Scientist: The target is a bacterial Cupin 2 conserved barrel domain-containing protein, possibly just one domain of it: MKKTGRNALTLARGNDLTVVLMALKDQAMLHEHTAPGPITVTVLSGHVEFSTATESEPLRLRIGDAAVCAAHLPHWVKALEDSAFLLMIGGRAE

The starting nanobody, numbered sequentially along its chain, is: QVQLQESGGGLVQAGGSLRLSCKASGITVSDYVMTWYRQAPGKERELVALIFLSGFTFTVDSVKGRFTISRDNVQNTVYLEMNNLKPEDTAVYYCNALDLLDDIQYWGQGTQVTVSS

The two are predicted to dock like this:
Amino acid sequence: MKKTGRNALTLARGNDLTVVLMALKDQAMLHEHTAPGPITVTVLSGHVEFSTATESEPLRLRIGDAAVCAAHLPHWVKALEDSAFLLMIGGRAE
Amino acid sequence: QVQLQESGGGLVQAGGSLRLSCKASGITVSDYVMTWYRQAPGKERELVALIFLSGFTFTVDSVKGRFTISRDNVQNTVYLEMNNLKPEDTAVYYCNALDLLDDIQYWGQGTQVTVSS
């Protein structure tokens, strides 16, 4: 187990898109990040909260739910139970 | 003791089909991210397809529409169905079991797939 309660497996890495399978243990957090391109979070198992700097309340996402976030917008993810999700990161922004 | 045993490889003409099997013992395949990798001579090992615990599958673009990963929980076996095979699919194919939360991996010994033109 990683010390942070999170782990990642890169599935694809291209010039225009990176796809990562992420796992978080219950209550673990993917700390506030920004990305150079837009991102999507799609839940494969468990239950997470997805937060951005522009929304006053987090989104609660379960299996099959997804959220999107614009390039450079601060965001973070908190697991409400052991969870896994796809993180897709767009590569090209003007 | 965890063991992953691949089988089903061999020599096949281009356009042909093969089904690889990965029989697991010592683990339950539905508790792991089960992945097929391949390695051609002189190249880095590359991910081909995976099946997540829930049954979600991912397949890389180079084989999408031609290869299908599946899982039989009763037989504790993962399959890779390979159709419309091409010479560039020639490689040793490896089965991998990953516990992503605890970062524990197991590897099979590999099975050779050779596609002749």

Colleague: All structures and outcomes here are computed by structure prediction rather than measured in an experiment.

Scientist: Take the binder swaps V33I/F52G/L101E. V33 grazes target L21, F52 rests on target L21, L44 and A84, and L101 meets target A23, L24, K25 and D82. What happens?

Colleague: They are predicted to destabilize the complex severely, leaving no reliable binding geometry. Glycine removes a ring from a hydrophobic patch and glutamate brings a negative charge near target D82, so either could be responsible.

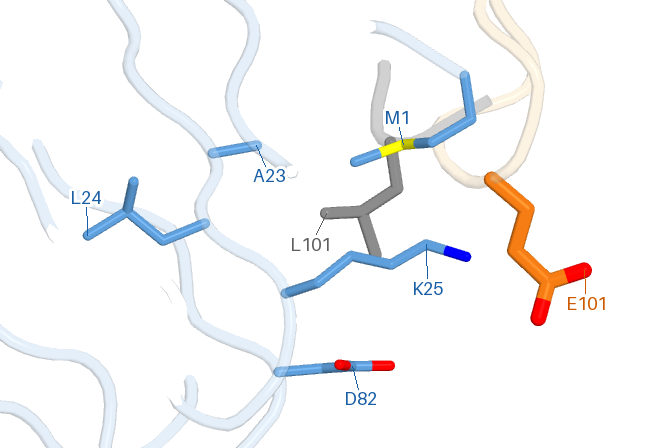
L101E overlaid on the parent's pose near target A23, K25 and D82, with the old side chain gray, the new one orange and target residues blue. Dashes in these pictures mark polar contacts in a single prediction; the discussion ignores those that don't recur across predictions.

Scientist: What about F58Y/D102F? F58 touches target L11, while D102 has a backbone hydrogen bond to target M1 and a salt bridge to target K25.

Colleague: Expect a sharp drop in affinity. The binder cannot be placed with confidence. Phenylalanine cannot form that salt bridge, and tyrosine adds a hydroxyl at a nonpolar contact, but their effects can't be separated.

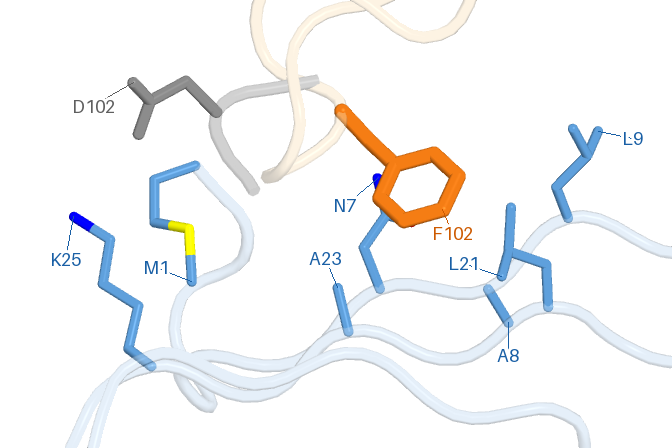
D102F overlaid on the parent's pose near target M1, N7 and K25.

Scientist: And L101H alone, replacing the leucine against target A23, L24, K25 and D82?

Colleague: That single swap is expected to hurt badly, and the docking becomes uncertain. The more polar histidine ring probably substitutes poorly for leucine's hydrophobic contact.

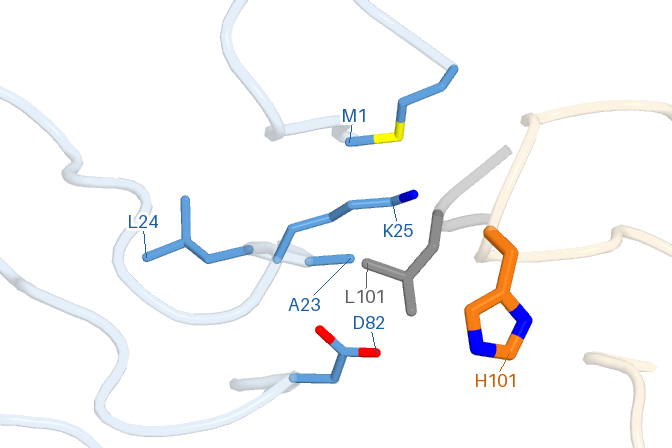
L101H overlaid on the parent's pose beside target A23, L24, K25 and D82.

Scientist: Next is L50I/F52W/L101D. L50 touches target L11, F52 covers target L21, L44 and A84, and L101 lies along target A23 to K25 and D82.

Colleague: The complex is predicted to be greatly destabilized, with no dependable pose. Aspartate fits the suspicion that 101 dislikes polar groups, though tryptophan's bulk or isoleucine's branching could also contribute.

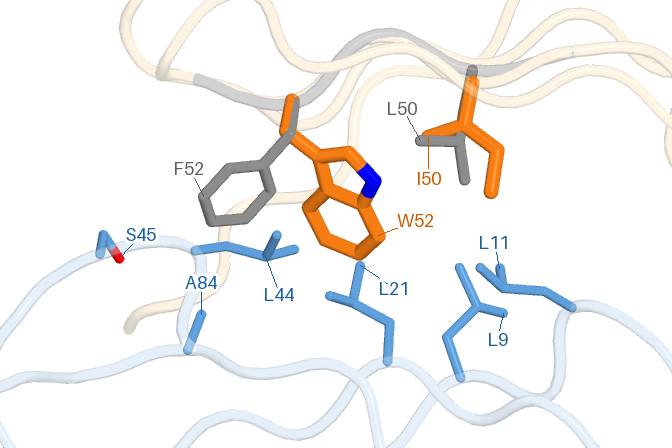
F52W and L50I overlaid on the parent's pose near target L11, L21, L44 and A84.

Scientist: How does V33T/S54F/D102E fare? V33 and S54 just brush target L21 and L44, respectively, and D102 bonds to target M1 and K25.

Colleague: It is expected to reduce affinity, so the starting design remains the parent. The binder's placement is unclear, and contacts can't explain the loss. Glutamate keeps the charge, though with a longer reach.

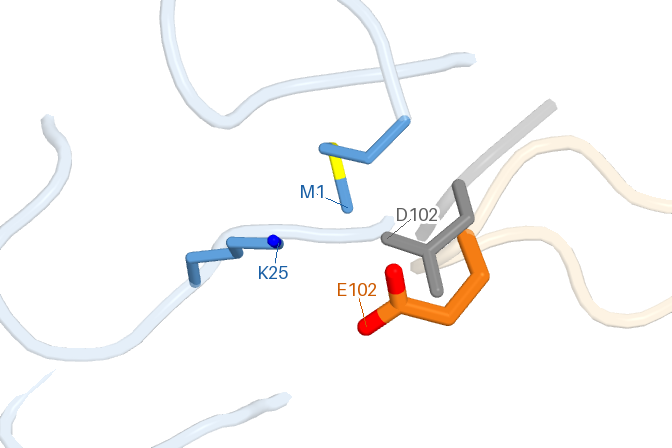
D102E with target M1 and K25.

Scientist: Consider L100I/L101F. L100 hydrogen-bonds through its backbone to target N7 and touches target N7, L21 and A23. L101 still meets target A23, L24, K25 and D82.

Colleague: This pair is predicted to stabilize the complex, and the candidate becomes the parent. I100 keeps the same contacts, while F101 trades target K25 for S83. Binder F52 also gains target S45, and binder D103 gains target N7. A broad nonpolar ring may fit better than leucine, although neither swap can take the credit alone.

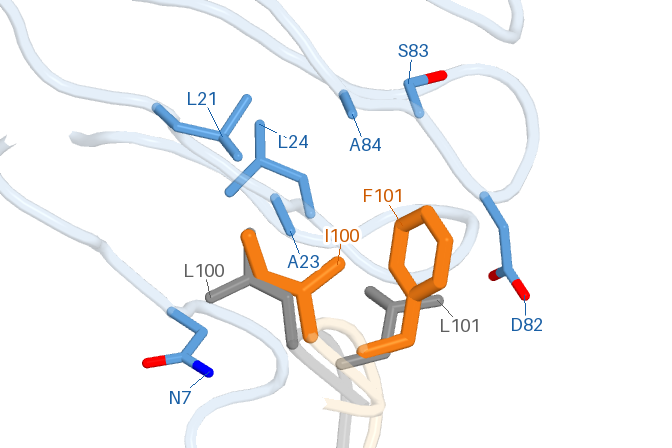
L101F and L100I among target N7, L21, A23, L24, D82 and S83.

Scientist: What does F52Y do to this parent, where F52 touches target L21, L44, S45 and A84?

Colleague: A large loss of affinity is expected, with no trustworthy pose. The only addition is a hydroxyl, which may not be accommodated in this particular arrangement of the loops.

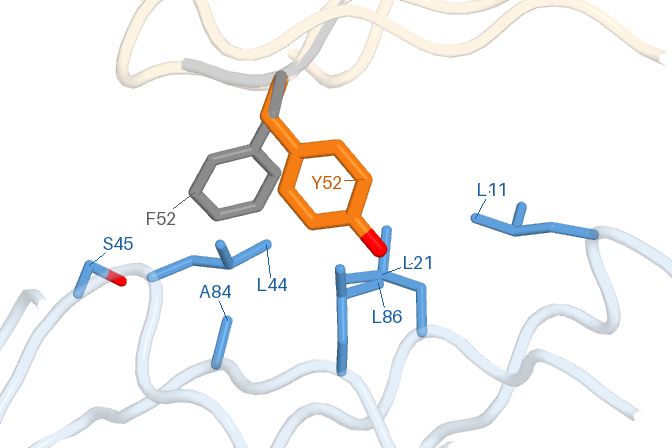
F52Y overlaid on the parent's pose near target L21, L44, S45 and A84.

Scientist: Then L53G, at a CDR2 residue with no lasting target contact?

Colleague: It is expected to help, and it is carried forward. G53 makes no steady contact either, but binder F56 gains target L11 while binder F52 loses target S45. Glycine permits backbone angles that leucine doesn't, so it may let the loop settle differently.

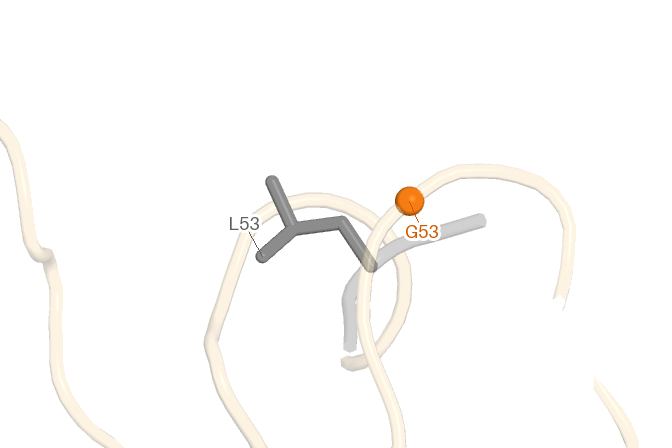
L53G, with no target residue close enough to be drawn.

Scientist: Now V33D/F52Y/D103S. In this parent V33 rests on target L21, F52 touches target L44 and A84, and D103 contacts and hydrogen-bonds to target N7.

Colleague: Together they are predicted to destabilize the complex strongly, and no convincing arrangement emerges. A charge against target L21 could be costly, and serine may be too short to reach target N7. Tyrosine's share is unknown.

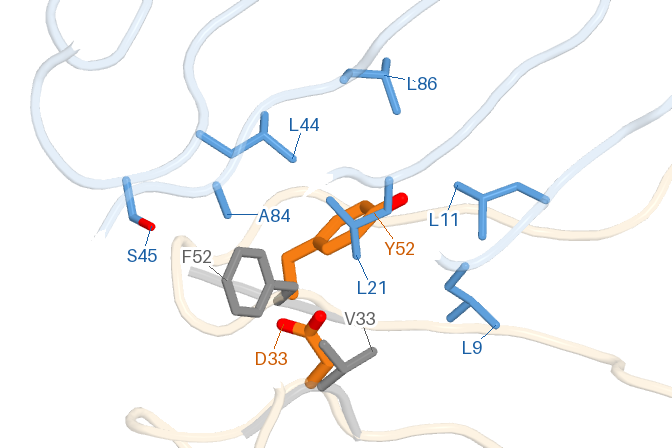
F52Y and V33D overlaid on the parent's pose near target L21, L44, S45 and A84.

Scientist: And F52Y/S54R/D102Q? F52 lies against target L44 and A84, S54 skims target I63, and D102 forms a salt bridge with target K25.

Colleague: This candidate is expected to enhance affinity and takes over as the parent. Y52 keeps target L44 and A84 and adds contact and a hydrogen bond with target S45. R54 lies against target I63, plausibly using its long aliphatic stem. Q102 gives up the salt bridge but has a backbone hydrogen bond to target M1. Tyrosine's value thus seems to depend on its surroundings, and no swap is isolated here.

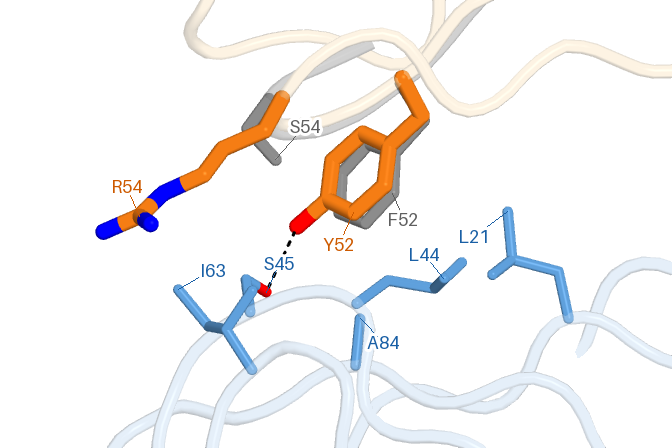
F52Y and S54R with target L44, S45, I63 and A84.

Scientist: What of F58V/F101I? F58 sits against target L11, and F101 against target A23, L24, D82 and S83.

Colleague: The pair is expected to hurt. V58 hardly reaches target L11, and I101 keeps only target A23 and D82. Both remain hydrophobic, so the likely problem is that they cover less surface than the rings.

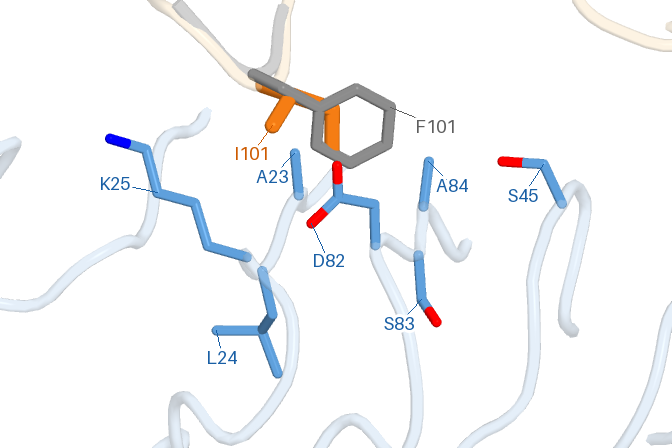
F101I near target A23, L24, D82 and S83.

Scientist: Take R54F/I100V/F101N. R54 touches target I63, I100 meets target N7, L21 and A23, and F101 covers target A23, L24, D82 and S83.

Colleague: Predicted affinity falls steeply, and the binding mode is unresolved. Asparagine is another polar residue at 101, which makes it a suspect, but the smaller valine or the ring at 54 could matter too.

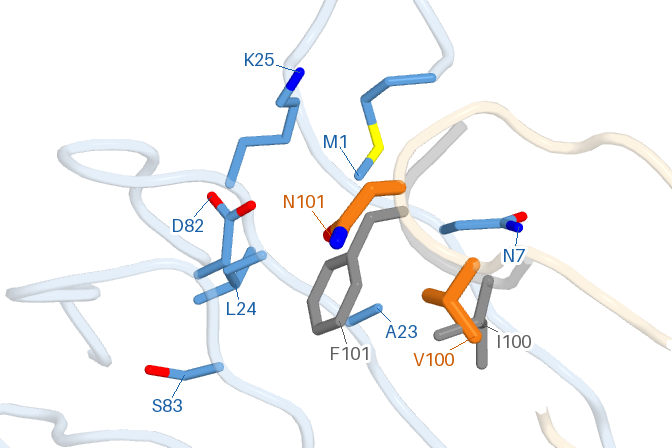
F101N and I100V overlaid on the parent's pose near target N7, A23, L24 and D82.

Scientist: How about R54K/I100R, replacing the side chains against target I63 and against target N7, L21 and A23?

Colleague: Those swaps are predicted to destabilize the complex greatly, without a credible pose. Lysine preserves the charge at 54, so I suspect arginine at 100 more, since it brings a charge to a largely nonpolar patch.

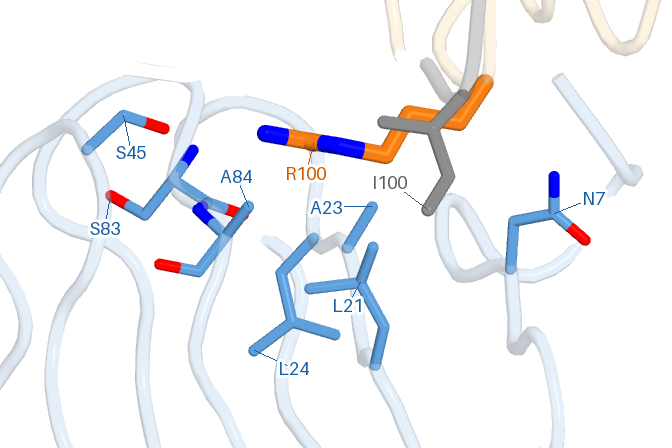
I100R overlaid on the parent's pose near target N7, L21 and A23.

Scientist: And F58Q by itself, where the ring touches target L11?

Colleague: It is expected to reduce affinity. Q58 still reaches target L11, so the contact survives, but a polar amide is probably a poorer partner for leucine than a phenyl ring.

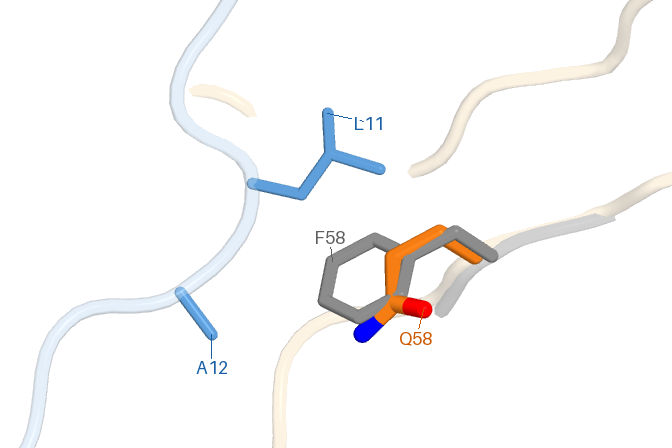
F58Q beside target L11 and A12.

Scientist: I100L/F101L/Q102D restores the original CDR3. I100 touches target N7, L21 and A23, F101 touches target A23, L24, D82 and S83, and Q102 bonds to target M1's backbone.

Colleague: Going back is expected to hurt. L100 keeps the same contacts, L101 gains target M1 and K25 but loses S83, and D102 exchanges the backbone bond for a salt bridge to target K25. That charge pair apparently doesn't compensate for whatever the reversal costs.

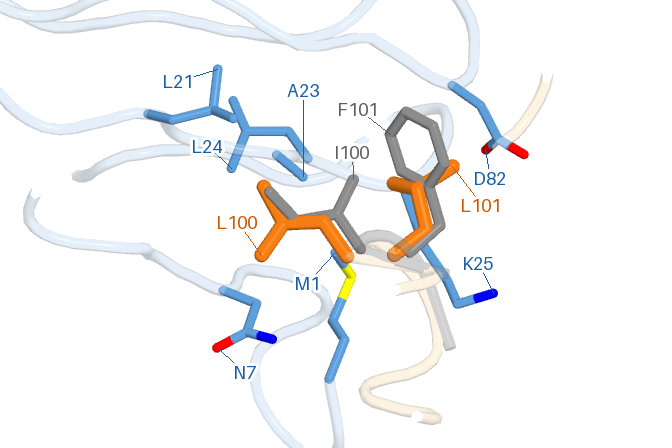
F101L and I100L with target M1, N7, A23, K25 and D82.

Scientist: What about Y52L/I100F/Q102M? Y52 touches target L44, S45 and A84, with a hydrogen bond to S45. I100 meets target N7, L21 and A23, and Q102 bonds to target M1.

Colleague: The prediction is a heavily destabilized complex. F100 spreads onto target A8, L9 and M22, and the backbone bonds at 100 and 102 survive. However, L52 touches only target L21 and L44, and binder V33, F56 and D103 lose their contacts with target L21, L11 and N7, respectively. The larger residue at 100 may displace the binder, or the missing tyrosine may account for it.

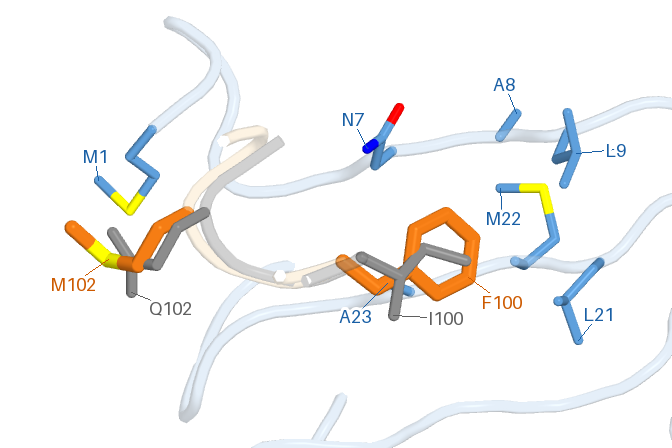
I100F and Q102M among target M1, N7, L9, L21 and A23.

Scientist: Consider F56E/D103T. F56 spans target L11, L44 and L86, and D103 hydrogen-bonds to target N7.

Colleague: Affinity is expected to drop drastically, and the binder finds no clear seat. A carboxylate among leucines is a plausible cause, although threonine may also disrupt the bond to target N7.

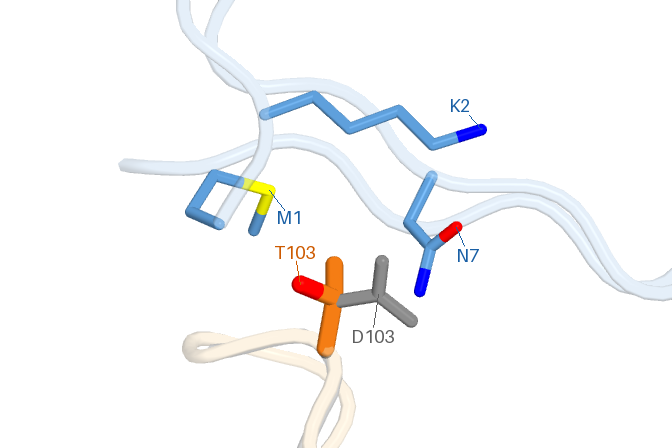
D103T overlaid on the parent's pose near target M1, K2 and N7.

Scientist: And Y52I alone, replacing the residue that touches target L44 and A84 and hydrogen-bonds to target S45?

Colleague: That is expected to hurt a great deal. I52 touches only target L21, and binder F56 loses target L11. Isoleucine lacks both the ring and the hydroxyl, and their absence seems to unsettle the neighboring contact too.

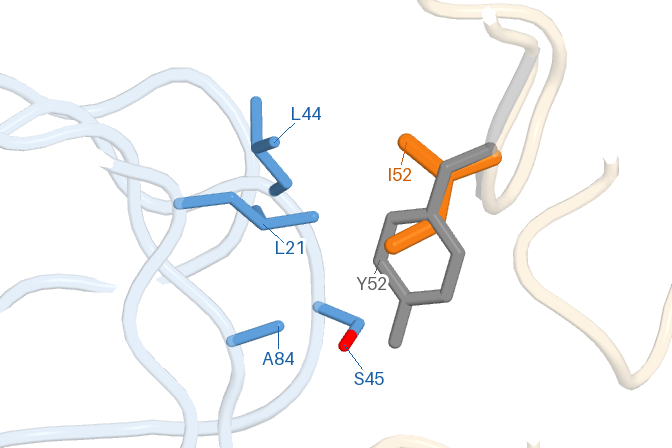
Y52I with target L21, L44, S45 and A84.

Scientist: What does F56V do, given that F56 reaches target L11, L44 and L86?

Colleague: It is predicted to destabilize the complex. V56 retains only target L44, probably because it is too short to bridge the leucines.

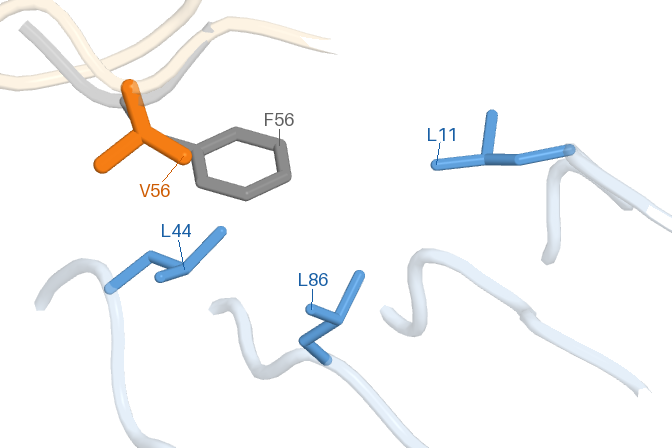
F56V near target L11, L44 and L86.

Scientist: Which design comes out best overall?

Colleague: The one carrying F52Y/L53G/S54R/L100I/L101F/D102Q, which has a confidently modelled interface and is predicted to bind far better than the start: QVQLQESGGGLVQAGGSLRLSCKASGITVSDYVMTWYRQAPGKERELVALIYGRGFTFTVDSVKGRFTISRDNVQNTVYLEMNNLKPEDTAVYYCNALDIFQDIQYWGQGTQVTVSS

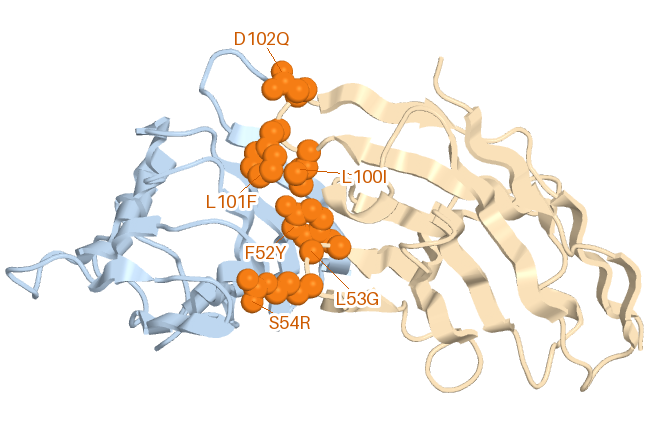
The final complex, with the target pale blue, the binder pale orange and side chains that differ from the start as orange spheres.

Scientist: So what does this target want from a binder?

Colleague: The predictions favor broad hydrophobic coverage with a few well-placed hydrogen bonds. In CDR2, that means aromatic rings: F56 across target L11, L44 and L86, F58 on target L11, and Y52 on target L44 and A84, bonded to S45. The tyrosine is favored only in the design that also has G53, R54 against target I63, and Q102.

In CDR3, they favor a medium-sized aliphatic residue at 100, against target L21 and A23, and phenylalanine at 101, against target A23, L24, D82 and S83. Backbone bonds from 100 to target N7 and from 102 to target M1 accompany these, while the salt bridge to target K25 appears dispensable. Binder V33 covers target L21, and binder D103 bonds to target N7.

The predictions argue against shrinking the rings at 52 and 56 or putting polar side chains at 58 and 101. Charges at 33, 56 and 100 also look unfavorable, though that evidence comes only from combined swaps.